# Side-chain replacements in a nanobody against an ArpU family regulator

The target is an ArpU family phage packaging/lysis transcriptional regulator, or possibly one domain of it. The site spans several helical stretches and a loop near the C-terminus, mixing hydrophobic side chains with polar and acidic ones.

Target sequence: MGALFNFTSVDDKATAANVRTFFREDLSHLERLSGQSLRNALASPRLSENGNNGNHAFNGVENAAINSIDAKNELSIVAEVLNQCSESTRKLITDRYISDLTVWQAANAIGYGRTRYMELFNAACNEFAERYAARGHELRIFQ

Starting nanobody: DVQLQASGGGSVQAGGSLRLSCVASQNINFDIMSGWYRQVPGSQRERVALILLGIIIYAGSVEGRFTISRDNAKNSIYLQMNNLKPEDSAVYYCRARQGKSYWGQGTQVTVSS

Structure prediction before any mutation:
Amino acid sequence: MGALFNFTSVDDKATAANVRTFFREDLSHLERLSGQSLRNALASPRLSENGNNGNHAFNGVENAAINSIDAKNELSIVAEVLNQCSESTRKLITDRYISDLTVWQAANAIGYGRTRYMELFNAACNEFAERYAARGHELRIFQ
Amino acid sequence: DVQLQASGGGSVQAGGSLRLSCVASQNINFDIMSGWYRQVPGSQRERVALILLGIIIYAGSVEGRFTISRDNAKNSIYLQMNNLKPEDSAVYYCRARQGKSYWGQGTQVTVSS
């Protein structure tokens, strides 16, 4: 009756804003820590990426190297979540944050005006947030 | 609005320890992006310790001496500061981001020689 009852309603607009901030700021930080880009992570599926992961004990490296490995793993998770999203969600997010299209260019690429584009884009952000929550990082904002 | 309340500052001799606390007024997930910053008057606020998607990152000047932790059940994050030096003297601010970014009011840390 308690906490589960309190999470019945997602604030879609606030969630979409949080996802936009995630891709603008947190993704950039992950990329700097990992030395990789989301573009590269999408091109290298997780099962085939860096088959020699396990260097912590052998390298004797400090926390900076461990944080780089953790950031690389998290970036791979972001790529996996995007690949599990619908084709529409993947295209909308990658057009904006990997291909760096403007809102006008991205709306034109899918054949819609700005208002309809923003509706579809916010829905895409909400799908991403829902799937990313299953990987343990809650970007959804609840009412 | 979420309010953050920082506390635990004070005066200590060099080599001493302090533990800072930051309590949120509402339930907040500190693992997304939260941390501690500090500011000396006339300077920009600088990052001290950060939790980013569960990854803990320290400024080089405090690594090995400071430890950030969190207790989501108590809506709190902490900064354990050991082997304090006079250059650690500053106002310490906590930050948490969940949609918006929220800042605490700060707590003064003064380390004397």

All structures and binding effects here come from computation, and none is measured. Numbering runs sequentially along each chain, with no antibody scheme. Each design makes one replacement in the template, meaning the best nanobody so far. The first template is the starting sequence, which has no reliable modelled position on the target.

## Lysine in place of Ser101

Lysine in place of Ser101, in CDR3, gives a better predicted binder. The new side chain only grazes the target's Glu25, but a long, positive residue plausibly suits that acidic neighbor. With no reliable starting complex to compare, the explanation is tentative. This design becomes the template.

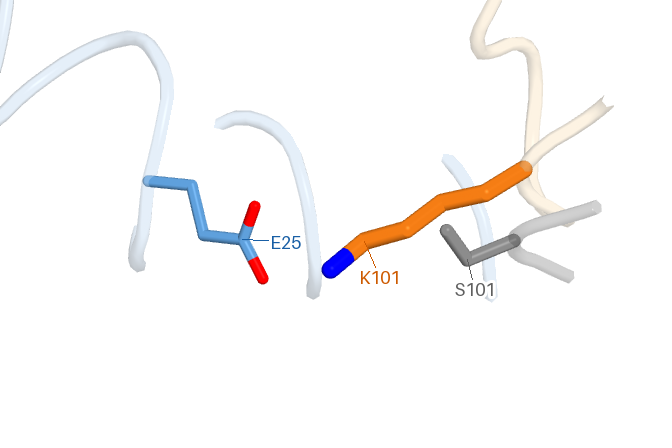
Lysine in place of Ser101 near the target's Glu25, with the old side chain gray, the new one orange and target residues blue. Each close-up shows one of several predicted models, with close polar atoms joined by dashes; the text follows the consensus of the predictions, so the two can differ.

## Alanine in place of Leu53

With alanine in place of Leu53, in CDR2, the nanobody is predicted to bind far worse. The leucine nestles against the target's Phe22, Leu30, Glu74 and His137, whereas the alanine design finds no dependable binding position. A lone methyl group probably leaves too much of this largely hydrophobic patch unfilled.

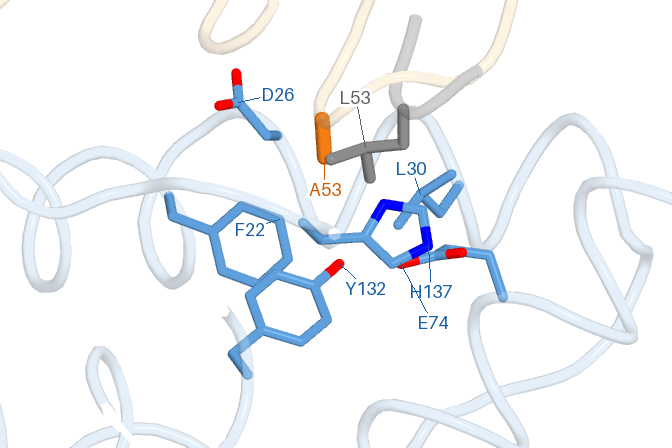
Alanine in place of Leu53, with the target's Phe22, Leu30, Glu74 and His137.

## Threonine in place of Ile56

Threonine in place of Ile56, also in CDR2, is predicted to be helpful. Isoleucine merely brushes the target's Asn63 and Asn67. The threonine design forms a backbone hydrogen bond to Asn67, and the binder's Leu52 gains contact with the target's Leu30. A smaller, more polar residue may let the backbone settle closer. The template now carries Thr56 and Lys101.

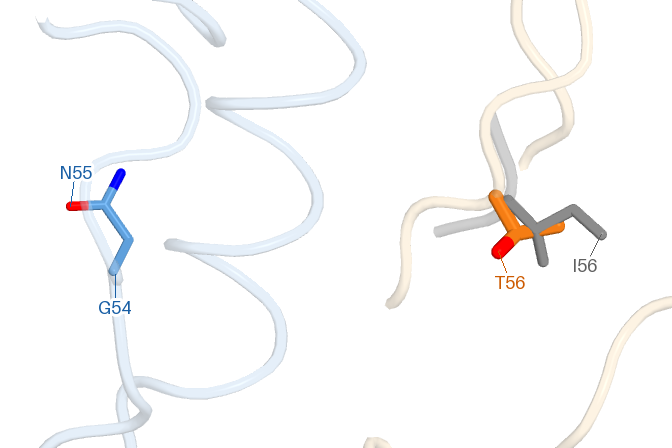
Threonine in place of Ile56, with the target's Gly54 and Asn55.

## Tryptophan in place of Arg97

The design with tryptophan in place of Arg97, in CDR3, is expected to be a much weaker binder. Arginine hydrogen-bonds to the target's Asn18, rests against Thr21 and forms a salt bridge with Asp26. With tryptophan, no convincing complex emerges, presumably because a rigid, uncharged ring cannot serve all three partners.

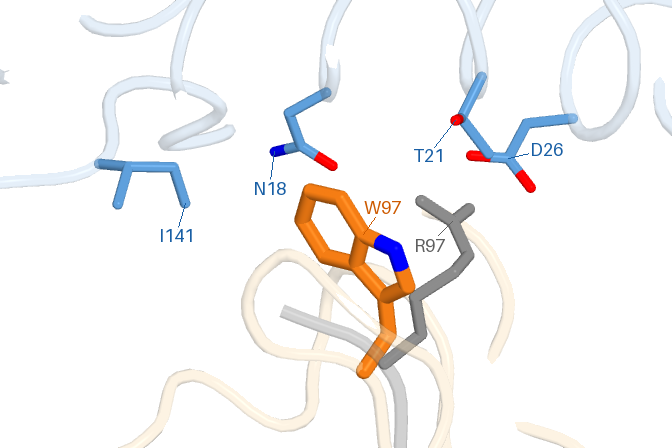
Tryptophan in place of Arg97, laid onto the template's pose, with the target's Asn18, Thr21 and Asp26.

## Arginine in place of Lys101

Arginine in place of Lys101 is predicted to be harmless, with no clear gain. In the current template, lysine forms a salt bridge with the target's Glu25, and arginine does the same, so either positive group seems adequate. The binder's Leu52 loses touch with the target's Leu30 at no evident cost. Lysine stays.

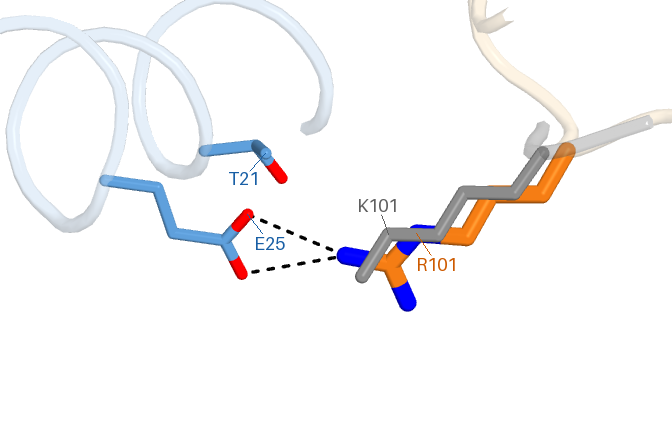
Arginine in place of Lys101, with the target's Thr21 and Glu25.

## Phenylalanine in place of Ile57

Putting phenylalanine in place of Ile57, in CDR2, makes a poorer predicted binder. Isoleucine leans on the target's Leu33, and phenylalanine keeps that contact while also reaching Asn67. The contacts alone do not explain the decline, though a flat ring may fit less comfortably than a compact, branched chain.

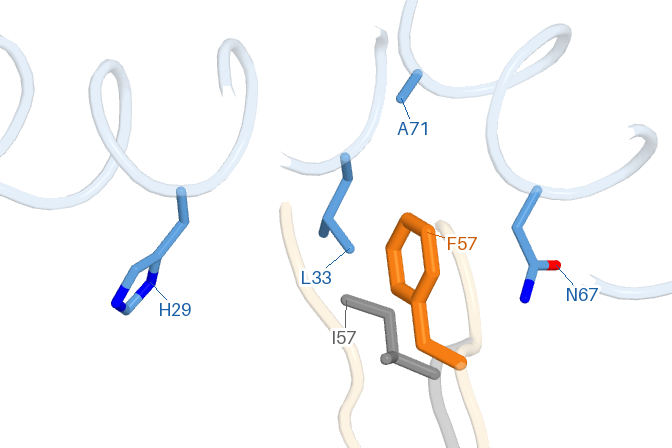
Phenylalanine in place of Ile57, with the target's His29, Leu33 and Asn67.

## Tryptophan in place of Ile55

With tryptophan in place of Ile55, in CDR2, the nanobody is predicted to bind worse. Isoleucine sits against the target's Asp70 and Ala71. Tryptophan meets Phe58, Ile66 and Asp70, and the whole binder shifts.

The binder's Leu50 now reaches the target's His29, while its Thr56 touches Asn63 and makes a backbone hydrogen bond with Ala64. However, the binder's Ile32 leaves the target's His137 and Leu139, and its Leu53 leaves Leu30. Accommodating the big ring appears to cost more than the new contacts return.

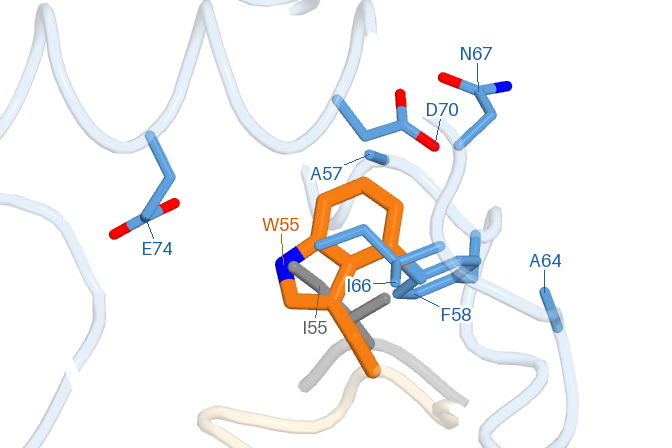
Tryptophan in place of Ile55, with the target's Phe58, Ala64, Ile66 and Asp70.

## Isoleucine in place of Leu52

Isoleucine in place of Leu52, in CDR2, is predicted to be very harmful. Leucine lies against the target's Asp26, His29 and Leu30, but its isomer yields no trustworthy complex. Since size and hydrophobicity hardly change, shape is the likely cause: isoleucine branches closer to the backbone.

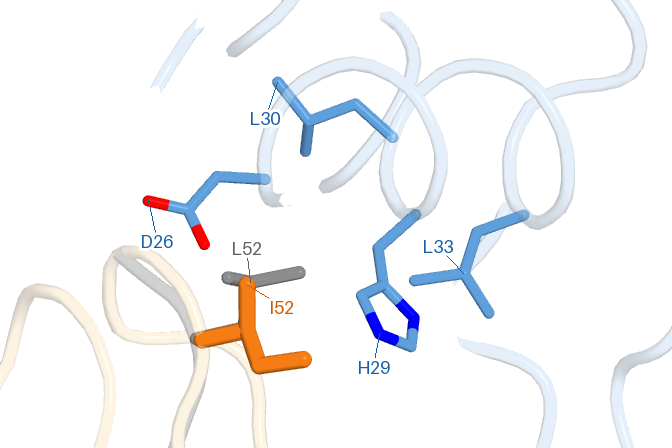
Isoleucine in place of Leu52, with the target's Asp26, His29 and Leu30.

## Lysine in place of Ile55

Lysine in place of Ile55 makes a far poorer predicted binder. The target's nearby Asp70 might look like a partner for a positive charge, yet the model no longer places the nanobody reliably. Isoleucine's packing against the target's Asp70 and Ala71 seems to call for a compact nonpolar group.

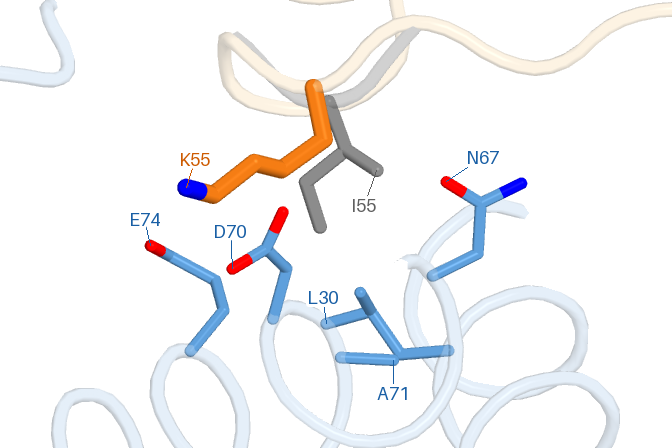
Lysine in place of Ile55, laid onto the template's pose, with the target's Asp70, Ala71 and Glu74.

## Phenylalanine in place of Tyr58

With phenylalanine in place of Tyr58, in CDR2, the design is predicted to bind about as well as the template. Neither ring makes a consistent contact with the target, which may be why the hydroxyl is dispensable. The contact between the binder's Leu52 and the target's Leu30 again drops out. Tyrosine stays.

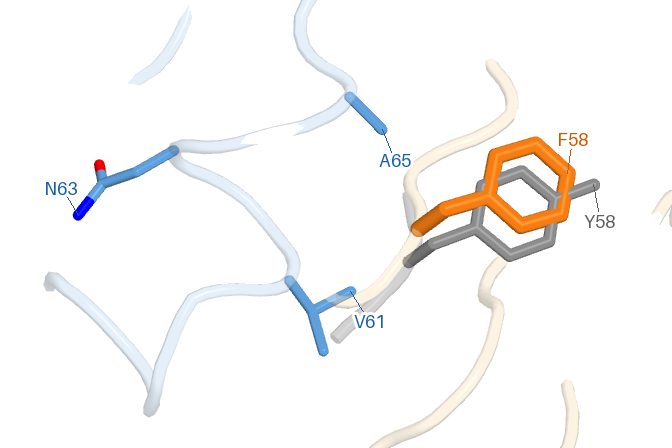
Phenylalanine in place of Tyr58, with the target's Val61, Asn63 and Ala65.

## Tyrosine in place of Leu53

A nanobody with tyrosine in place of Leu53 is expected to be a weaker binder. Tyrosine keeps leucine's contacts with the target's Phe22, Glu74 and His137, adds Tyr132 and Leu139, and both touches and hydrogen-bonds to Asp26. But it gives up the target's Leu30, as does the binder's Leu52, and the binder's Arg97 loses its hydrogen bond to the target's Asn18. Where alanine seems too small, tyrosine seems large enough to disturb its neighbors.

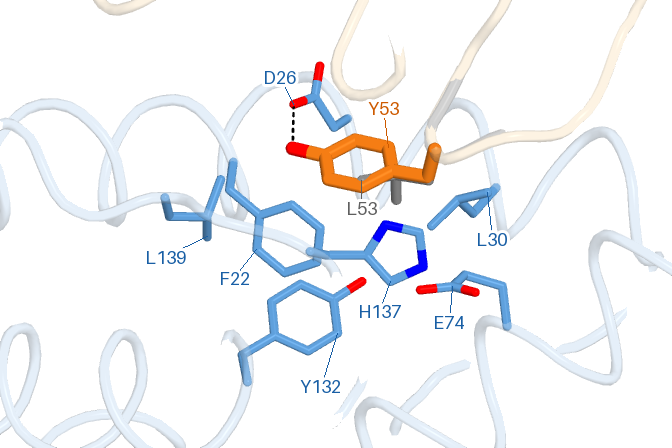
Tyrosine in place of Leu53, with the target's Phe22, Asp26, Leu30, Tyr132 and Leu139.

## Tyrosine in place of Arg97

Tyrosine in place of Arg97 is predicted to be highly harmful. Arginine's links to the target's Asn18, Thr21 and Asp26 give way to an uncertain placement. Tyrosine can donate a hydrogen bond but, like tryptophan, cannot form a salt bridge, suggesting that charge and flexible reach matter here.

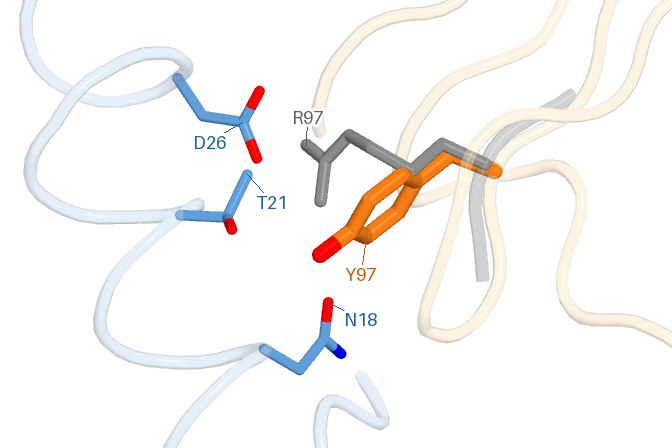
Tyrosine in place of Arg97, laid onto the template's pose, with the target's Asn18, Thr21 and Asp26.

## Tyrosine in place of Leu52

With tyrosine in place of Leu52, the design is expected to be a far weaker binder. Leucine's fit against the target's Asp26, His29 and Leu30 is lost, and no credible arrangement replaces it. Together with the isoleucine result, this suggests little tolerance for a different shape.

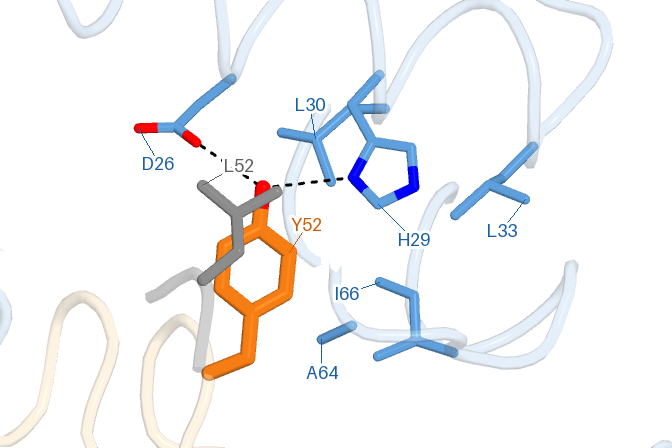
Tyrosine in place of Leu52, with the target's Asp26, His29, Leu30 and Leu33.

## Asparagine in place of Lys101

Asparagine in place of Lys101 gives a much poorer predicted binder. Short and neutral, it cannot reproduce the salt bridge to the target's Glu25, and the complex becomes uncertain. Lysine and arginine both support a defined complex while serine and asparagine do not, which points to a long, positive side chain.

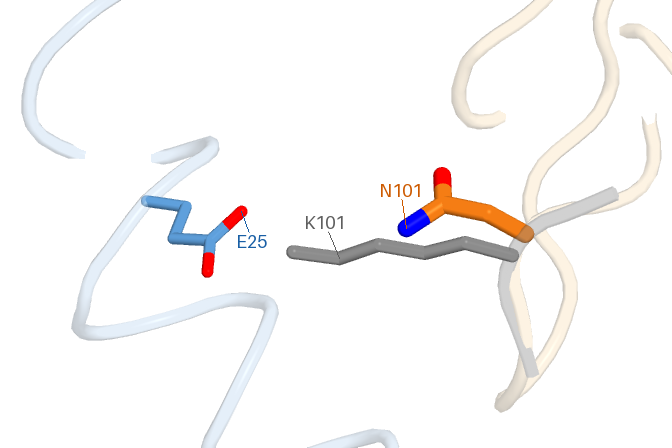
Asparagine in place of Lys101, with the target's Glu25.

## Lysine in place of Ile57

The design with lysine in place of Ile57 is predicted to bind worse. Both side chains touch the target's Leu33, so the contacts offer no clear reason. Perhaps lysine, like phenylalanine, matches that leucine's surface less well than isoleucine does.

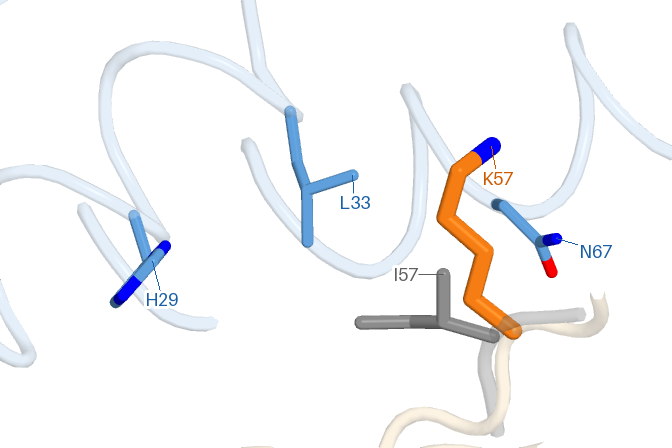
Lysine in place of Ile57, with the target's His29, Leu33 and Asn67.

## Tryptophan in place of Gln98

Tryptophan in place of Gln98, in CDR3, gives a far better predicted binder. Glutamine hardly reaches the target's Ile141, whereas tryptophan lies against both Leu139 and Ile141, probably covering hydrophobic surface that was underused.

Elsewhere, the binder's Leu53 gains a backbone hydrogen bond to the target's His137, its Ile55 reaches Leu33, and its Arg97 adds packing against Asp26. The whole interface seems to settle more closely, and the replacement is kept.

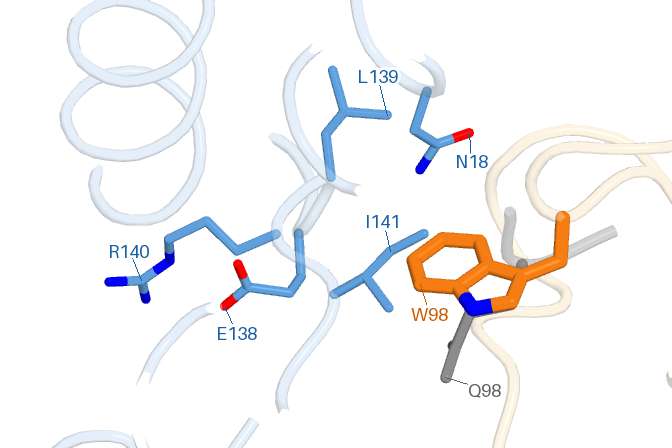
Tryptophan in place of Gln98, with the target's Glu138, Leu139, Arg140 and Ile141.

## The resulting nanobody

The best design overall combines Thr56, Trp98 and Lys101. It is predicted to bind far better than the starting nanobody, and its interface is modelled with confidence.

Final sequence: DVQLQASGGGSVQAGGSLRLSCVASQNINFDIMSGWYRQVPGSQRERVALILLGITIYAGSVEGRFTISRDNAKNSIYLQMNNLKPEDSAVYYCRARWGKKYWGQGTQVTVSS

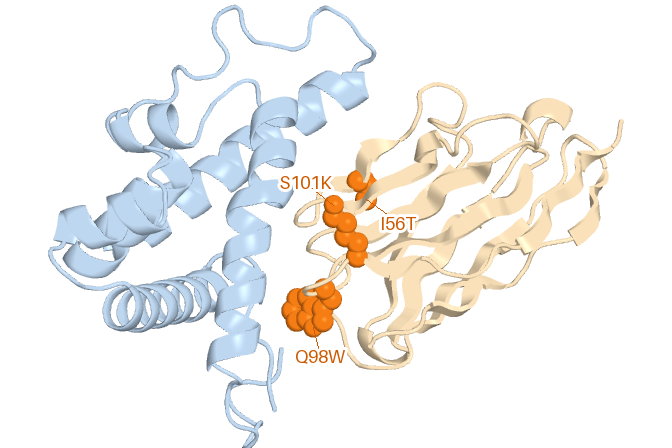
The final complex, with the target pale blue, the binder pale orange and the side chains that differ from the start as orange spheres.

## What this target wants from a binder

In CDR2, the predictions favor medium-sized aliphatic side chains. The binder's Leu52 meets the target's His29, its Leu53 fits among Phe22, Leu30 and His137, and its Ile55 and Ile57 share Leu33. Threonine suits binder position 56, where the backbone bonds to the target's Asn67, while position 58 accepts tyrosine or phenylalanine.

In CDR3, they favor two positive charges and a large ring: arginine at 97 for the target's Asp26 and Asn18, lysine or arginine at 101 for Glu25, and tryptophan at 98 for Leu139 and Ile141.

Other modelled contacts are untested by replacement. The binder's Asn29 and Ile32, in CDR1, engage the target's C-terminal loop, its framework Glu63 hydrogen-bonds to the target's Asn63, and its Gly99 backbone bonds to the target's Asn18.

The predictions argue against neutral residues at binder positions 97 and 101, lysine at 55 or 57, and shrinking Leu53 or reshaping Leu52. They also disfavor aromatic rings at 52, 53, 55 and 57, even when those rings touch more of the target. Added bulk pays off in these models at position 98, where the original side chain leaves a hydrophobic surface largely uncovered.